The target was a Post-SET domain-containing protein from Actinomycetota.

Target sequence: MEAGQDWERKAFACECSDPSCRELVEITPDEHDFVRRVPNRRVVRVGHADYENERVLMEEPGRFQVVERF

Starting nanobody, numbered sequentially along the chain: QVQLQESGGGLVQAGGSLRLSCAASGRTDRILAMGWFRQAPGKEREFVATIRWVGGSTYYTDSVKGRFTISRDNAKNTVYLQMNSLKPDDTAVYYCAAIVEYTNNYPGESEYNYWGQGTQVTVSS

The predicted pose of the binder on its target:
């Protein structure tokens, strides 16, 4: 049978602009790599987007947002 | 530009199973979600299932819950639809579709903007 979903999530640091942020985002390495193939994209905790300098591309409620800097 | 290619359709008896695949190619870095729609003859196209490309959340139309499973392989840019307990009412052309980010889109307002050619699924009594 074909490969299933990669359900091995790992903790990555929230990539928001707050230097004091210690929060984590749990996603798979493949998902993180996919997001970061576009240089301006970041993964942040929900509510950590900088709306003056970023747009939210998508949100997994309660988990994270994918943002792209202007 | 994203191209979507479905495969795995065919003829199956009621109660049987099929697995559809959809491979995305081209500029795939900005895919946000992929999913499946279907259209039976003389009916409007209807939503079947979707999966968010990052995070993996899924959503299904009610008539397929518990029977169909959508999954993805991000490394292969491929989404799958496992269809079990098929019924004659599932007979349709199944279309793969993707939401690909536009620079002009307001967040949360993206729609399916790329479509495959469709693959026929026929469920006989």
């Amino acid at each position: 049978m074909e490969a299933g979903q990669d359900w091995e999530r790992k903790a990555f640091a929230c990539e928001c602009s707050d230097p004091s942020c210690r929060e984590l985002v749990e996603i798979t390495p493949d998902e993180h790599d996919f997001v970061r193939r576009v240089p301006n994209r970041r993964v942040v905790r929900v509510g950590h987007a900088d709306y003056e300098n970023e747009r939210v591309l998508m949100e997994e409620p309660g988990r994270f947002q994918v943002v792209e800097r202007f | 530009q994203v191209q979507l290619q479905e495969s795995g359709g065919g003829l199956v008896q009621a109660g049987g199973s099929l697995r559809l695949s959809c491979a995305a190619s081209g500029r795939t870095d900005r895919i946000l979600a992929m999913g499946w729609f279907r259209q039976a003859p003389g009916k409007e196209r209807e939503f079947v299932a979707t999966i968010r490309w990052v995070g993996g959340s899924t959503y299904y139309t009610d008539s397929v819950k518990g029977r169909f499973t959508i999954s993805r392989d991000n490394a292969k840019n491929t989404v799958y639809l496992q269809m079990n307990s098929l019924k004659p009412d599932d007979t349709a052309v199944y279309y793969c579709a993707a939401i690909v980010e536009y620079t002009n889109n307001y967040p949360g307002e993206s729609e399916y903007n790329y479509w495959g050619q469709g693959t026929q699924v026929t469920v006989s009594s």

All structures and effects described here were predicted computationally, and none was measured.

## Round 1: D29->L

The change D29->L, in the nanobody's CDR1, was predicted to impair binding. D29 had formed a backbone hydrogen bond with target R41, whereas the leucine variant could not be placed reliably on the target. A small, polar side chain may suit this position near an arginine better. The starting design remained the parent sequence.

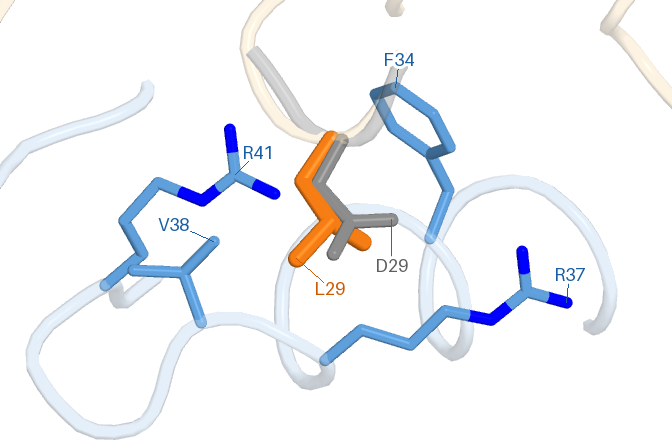
D29->L overlaid on the parent pose near target F34, R37, V38 and R41, with the old side chain gray, the new one orange and target residues blue. Dashes in these pictures mark polar contacts in a single prediction; the text counts only contacts that most of the models share.

## Round 2: R52->N

With R52->N in CDR2, the modelled interface improved greatly. R52 had formed a salt bridge with target E60 and a hydrogen bond to the backbone of target E59. Asparagine kept the E59 bond, hydrogen-bonded to E60 and also lay against target M58. Binder S57 gained a backbone hydrogen bond with E60, while in CDR1, D29 lost its bond to target R41 and R30 no longer lay near the like-charged target R55. The shorter amide probably let CDR2 fit more closely against this strand. This variant became the parent sequence.

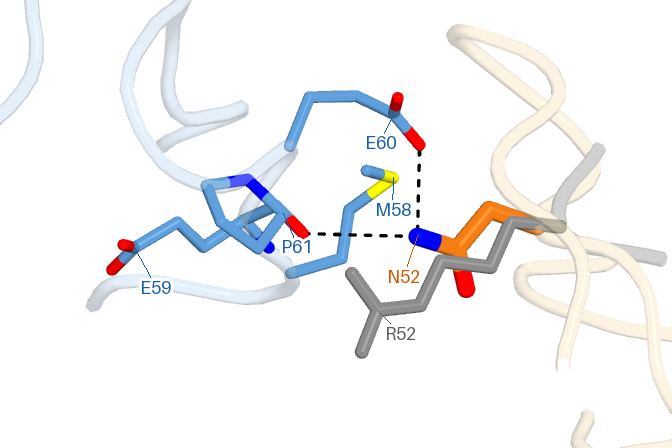
R52->N beside target M58, E59, E60 and P61.

## Round 3: V54->L

V54->L in CDR2 produced a large predicted loss and was discarded. Valine had nestled among target F34, V35, M58 and F64. Leucine retained the first three but exchanged F64 for the charged E31. Since both side chains are hydrophobic, shape was the likely problem: leucine branches one carbon farther from the backbone.

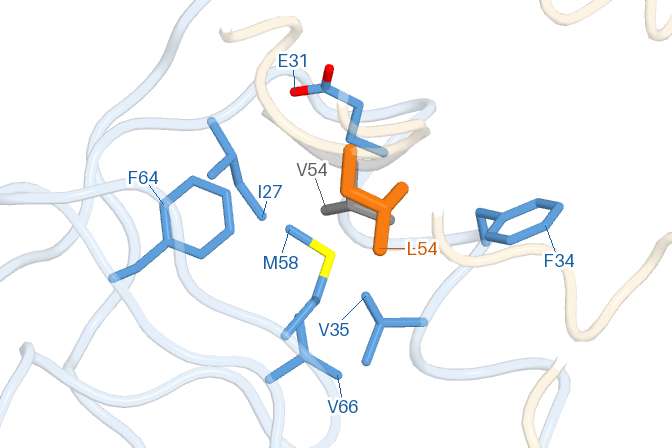
V54->L among target E31, F34, V35, M58 and F64.

## Round 4: G55->E and N105->Q

Together, G55->E in CDR2 and N105->Q in CDR3 were predicted to be deleterious. G55 had made backbone hydrogen bonds with target E31 and R63, and N105 had only grazed target R55. The variant adopted a different pose in which neither new residue held a stable contact. The lost glycine bonds were a plausible cause, although the changes were not separated. Neither was kept.

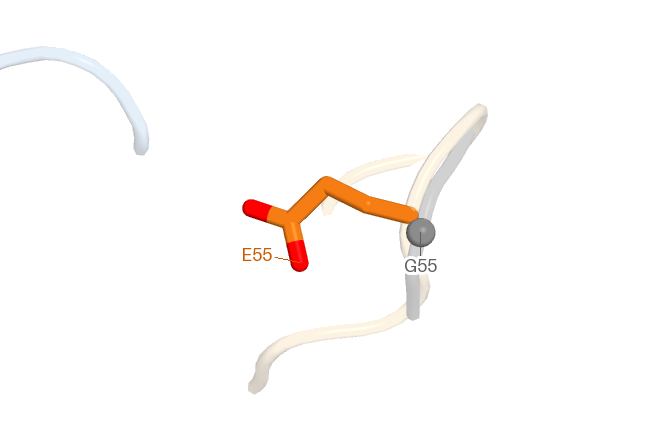
G55->E with the parent binder overlaid on the new pose, where no target residue is near enough to be shown.

## Round 5: R30->F

R30->F in CDR1 was predicted to be neutral. Arginine had touched target V38 and formed a salt bridge with target E68, but also lay near the positive target R41. Phenylalanine kept only the V38 contact, and binder D29 came to rest against target R37. Losing the attraction and the repulsion together may have balanced out. The parent sequence was retained.

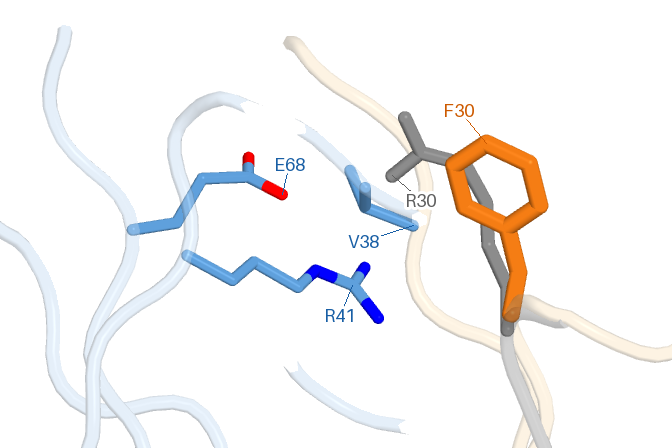
R30->F near target V38, R41 and E68.

## Round 6: E101->I and Y102->W

The modelled interface deteriorated when E101->I and Y102->W were combined in CDR3. E101 had formed a salt bridge with target R55 and touched target L57, though it lay near the like-charged target E68. Isoleucine made no lasting contact. Tryptophan leaned on L57, where tyrosine had only brushed R55. The added hydrophobic contact may not have compensated for the salt bridge, and the pair was dropped.

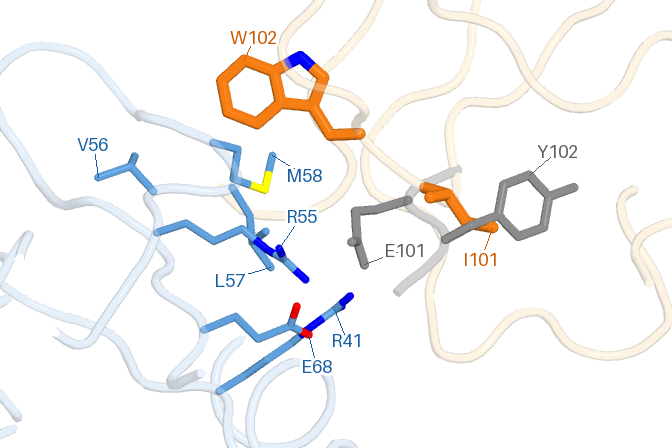
E101->I and Y102->W near target R55, L57 and E68.

## Round 7: P107->Y

A predicted gain followed P107->Y in CDR3. Neither residue contacted the target consistently, so the effect appeared indirect. Binder R30 gained a backbone hydrogen bond with target R41, L32 met target M58 and N52 settled against target E60, while V54 lost its contact with M58. Replacing the rigid proline may have let the loops rearrange. The change was carried into the parent sequence.

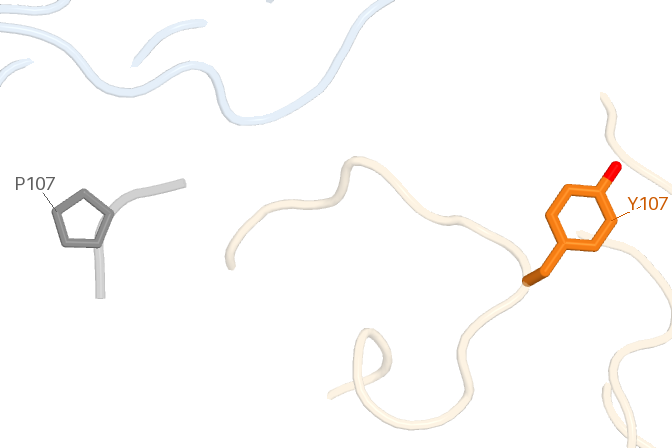
P107->Y with the parent binder overlaid on the new pose, and no target residue close enough to be drawn.

## Round 8: R30->F

Applied to the updated parent sequence, R30->F left the modelled interface about as good as before. Phenylalanine preserved the contact with target V38 and the backbone hydrogen bond with target R41. It gave up the salt bridge to target E68 and both the packing and repulsion at R41, while binder D29 gained a salt bridge with target R37. A positive charge thus seemed dispensable at position 30, but the change was not adopted.

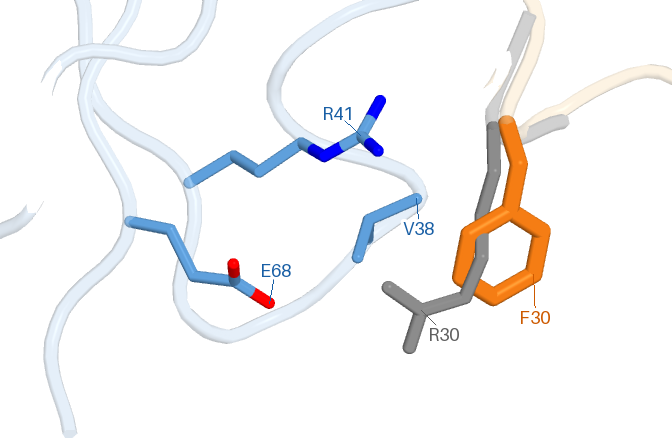
R30->F in the updated parent, beside target V38, R41 and E68.

## Round 9: Y59->L

Y59->L in CDR2 was predicted to weaken binding and was rejected. Tyrosine had lightly touched target E59 and P61, and leucine made no stable contact. Binder V54 regained target M58, but R30 lost its hold on target V38 and R41. The aromatic ring may have helped orient the nanobody, although its faint contacts did not explain these distant shifts.

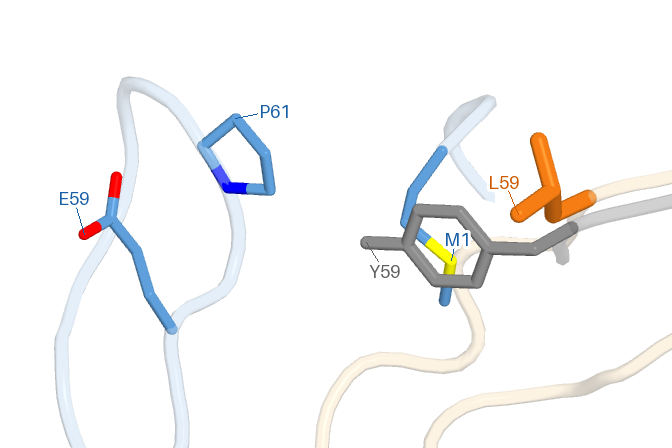
Y59->L near target M1, E59 and P61.

## Round 10: G55->K and Y102->V

Combining G55->K in CDR2 with Y102->V in CDR3 gave a large predicted loss, and neither was kept. In the parent sequence, G55 had hydrogen-bonded through the backbone with target E31 and R63, and Y102 had lain against target R55 and L57. No dependable binding pose emerged for the variant. Either added bulk at position 55 or the missing ring at 102 could have been responsible.

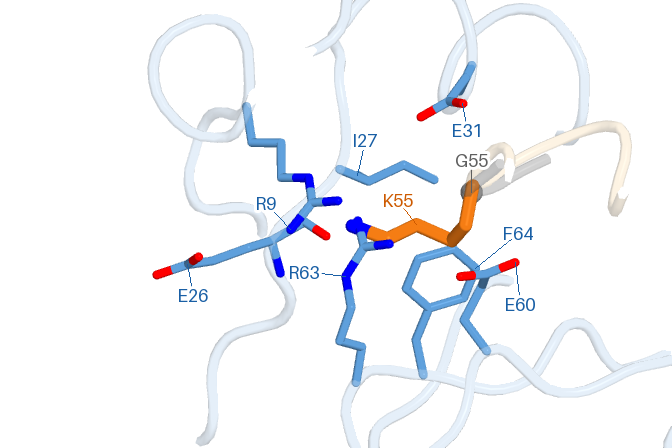
G55->K overlaid on the parent pose near target E31, E60, R63 and F64.

## Round 11: V54->R and Y59->W

The CDR2 pair V54->R and Y59->W was predicted to be strongly deleterious. V54 had sat against target F34, V35 and F64, with Y59 at the margin near target E59 and P61. The variant's placement was uncertain. A long, charged arginine would be expected to fit the hydrophobic patch poorly, but tryptophan may also have contributed. The parent sequence stood.

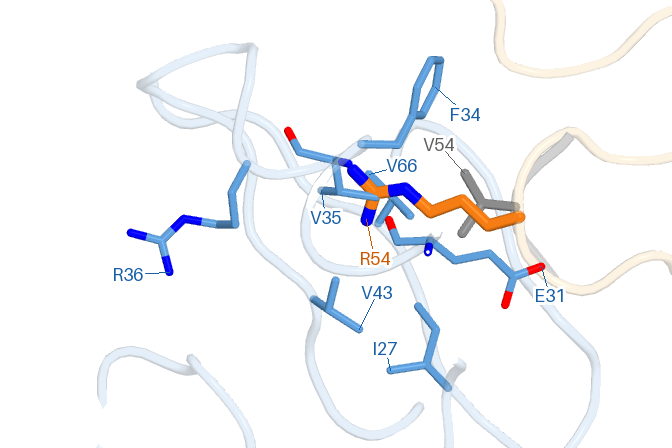
V54->R overlaid on the parent pose near target E31, F34, V35 and V66.

## Round 12: G55->H

On its own, G55->H was predicted to impair binding severely, and it was discarded. The well-defined pose, in which binder G55 bonded with target E31 and R63, was lost. This single change suggested that position 55 had little room for a side chain, or needed a backbone conformation that glycine adopts most easily.

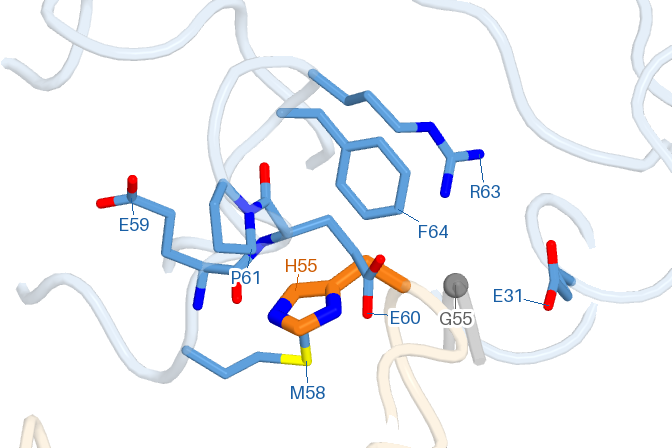
G55->H overlaid on the parent pose near target E31, E60, R63 and F64.

## Round 13: L32->P

The modelled interface deteriorated sharply with L32->P in CDR1. Leucine had made hydrophobic contact with target L57 and M58, and the proline variant found no reliable pose. Proline has less reach and constrains the backbone, so it may have both removed this packing and distorted the loop. L32 was retained.

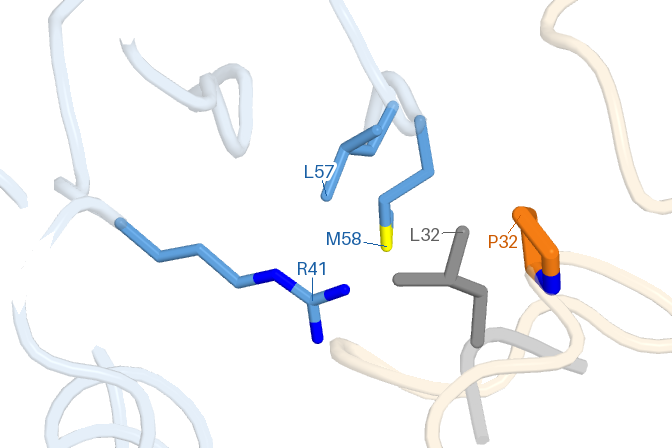
L32->P near target R41, L57 and M58.

## Round 14: T28->V

T28->V in CDR1 brought no appreciable predicted change and was not carried forward. Threonine and valine, which are similar in shape, each only skimmed target F34. The hydroxyl group apparently mattered little at this edge of the interface.

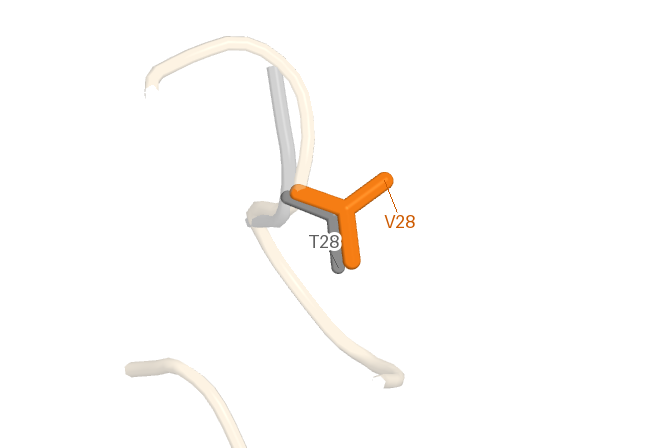
T28->V, with no target residue near enough to be shown.

## Round 15: G55->P

For G55->P, the predicted loss was large, and the parent sequence was kept. The variant could not be positioned with confidence, leaving no counterpart to glycine's bonds with target E31 and R63. Proline lacks a backbone NH and restricts backbone angles, which was consistent with this part of CDR2 needing glycine.

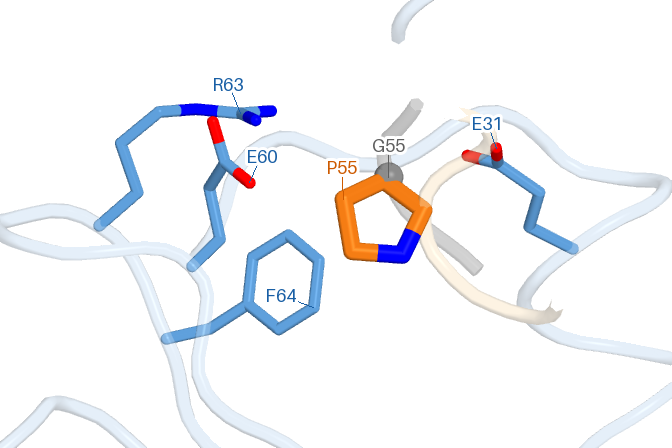
G55->P beside target E31, E60, R63 and F64.

## Round 16: D29->V

D29->V was predicted to be highly deleterious and was rejected. Aspartate had made only glancing contact with target F34, V38 and R41. Valine pressed against F34, and binder V54 gained contacts with target E31 and M58, but R30 lost its packing on V38 and R41 and its backbone bond with R41. Together with round 1, this suggested that aspartate supported the arrangement of CDR1 better than a hydrophobic residue did.

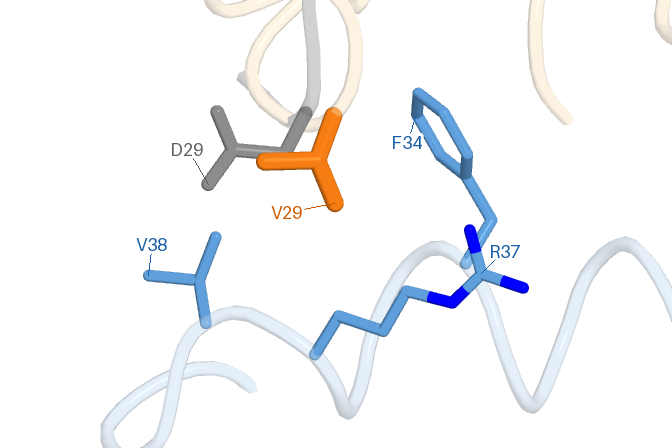
D29->V near target F34, R37 and V38.

## Round 17: G56->K

Binding was predicted to suffer greatly from G56->K in CDR2. Glycine had formed a backbone hydrogen bond with target E60. Lysine lost this bond and touched target G4 instead, with no salt bridge to the nearby glutamates. A side chain here probably disturbed the loop's close approach, and G56 was kept.

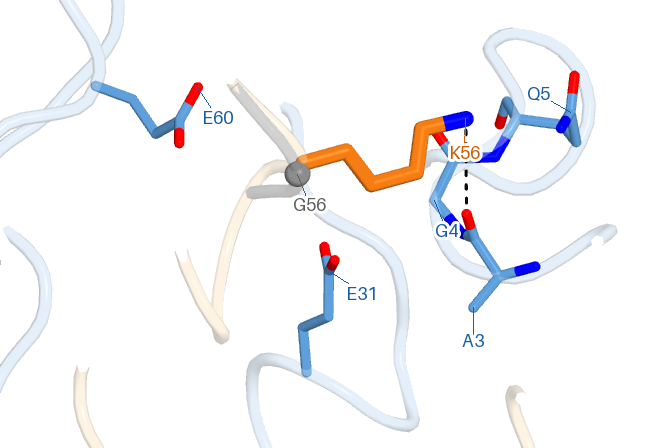
G56->K near target G4, E31 and E60.

## Round 18: V54->K and G56->A

V54->K with G56->A caused a marked deterioration of the modelled interface, and both were dropped. Valine had contacted target F34, V35 and F64, and glycine had bonded with target E60, but the variant had no trustworthy pose. A charge in the hydrophobic patch or a methyl group at position 56 could each have been disruptive.

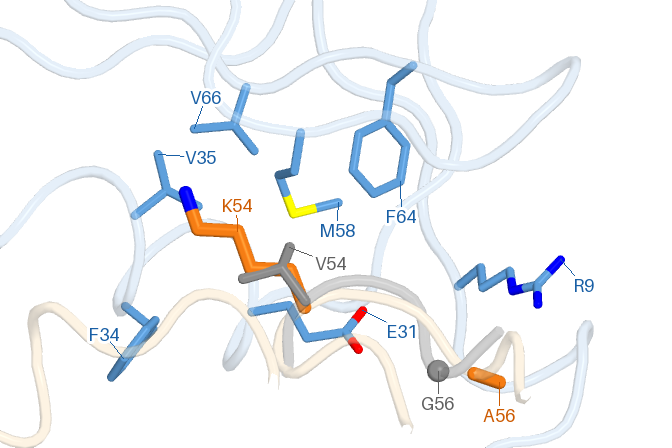
V54->K and G56->A overlaid on the parent pose near target E31, F34, V35, M58 and F64.

## Round 19: R30->L and V54->I

R30->L in CDR1 and V54->I in CDR2 were jointly predicted to be beneficial. L30 kept the contact with target V38 and the backbone hydrogen bond with target R41, while shedding arginine's packing and repulsion at R41 and its salt bridge with target E68. Binder D29 also settled against V38. I54 preserved valine's contacts with target F34, V35 and F64 and added M58. Unlike leucine, isoleucine shares valine's branching next to the backbone, which may have let it extend the packing without disturbing it. Neither change was tested alone, so the gain belonged to the pair, and both were kept.

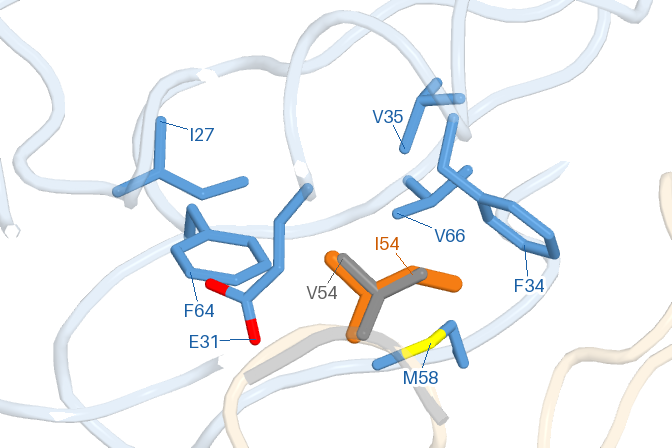
V54->I among target F34, V35, M58 and F64.

## Final design and target preferences

The best design carried R30->L, R52->N, V54->I and P107->Y. Its interface was predicted with confidence and was far better than that of the starting nanobody.

Final sequence: QVQLQESGGGLVQAGGSLRLSCAASGRTDLILAMGWFRQAPGKEREFVATINWIGGSTYYTDSVKGRFTISRDNAKNTVYLQMNSLKPDDTAVYYCAAIVEYTNNYYGESEYNYWGQGTQVTVSS

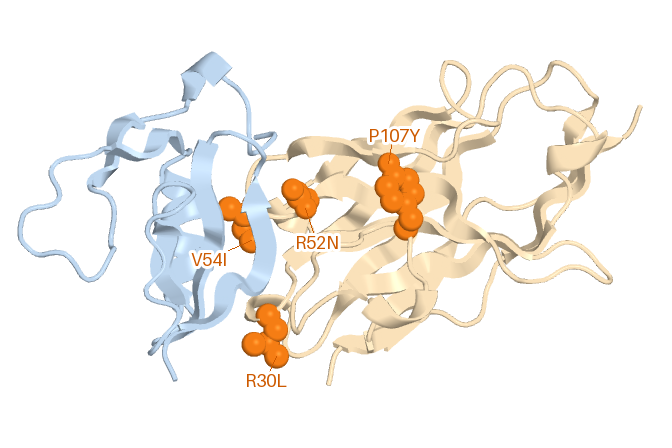
The final complex, with the target pale blue, the binder pale orange and side chains that differ from the start as orange spheres.

The predictions favored an interface centered on CDR2. At binder position 54, they preferred a beta-branched hydrophobic residue, isoleucine or valine, against target F34, V35, M58 and F64, with W53 also on F34. Asparagine was much preferred to arginine at 52, where it bonded with target E59 and E60. Glycines at 55 and 56, together with S57, supplied hydrogen bonds to target E31, R63 and E60, and framework R72 formed a salt bridge with E31.

In CDR1, the models favored aspartate at 29 and leucine at 32, the latter against target L57 and M58. Position 30 accepted a hydrophobic side chain on target V38 while keeping its backbone bond with R41. In CDR3, V100 made a backbone bond with R41, Y102 lay against target L57, and T103 paired with the L57 backbone. Tyrosine was preferred to proline at 107, apparently indirectly.

The predictions argued against replacing either CDR2 glycine, and against leucine at 54 or 59, leucine or valine at 29, and proline at 32. Positive charge at 54 and removal of E101 also appeared unfavorable, although both were tested only alongside other changes.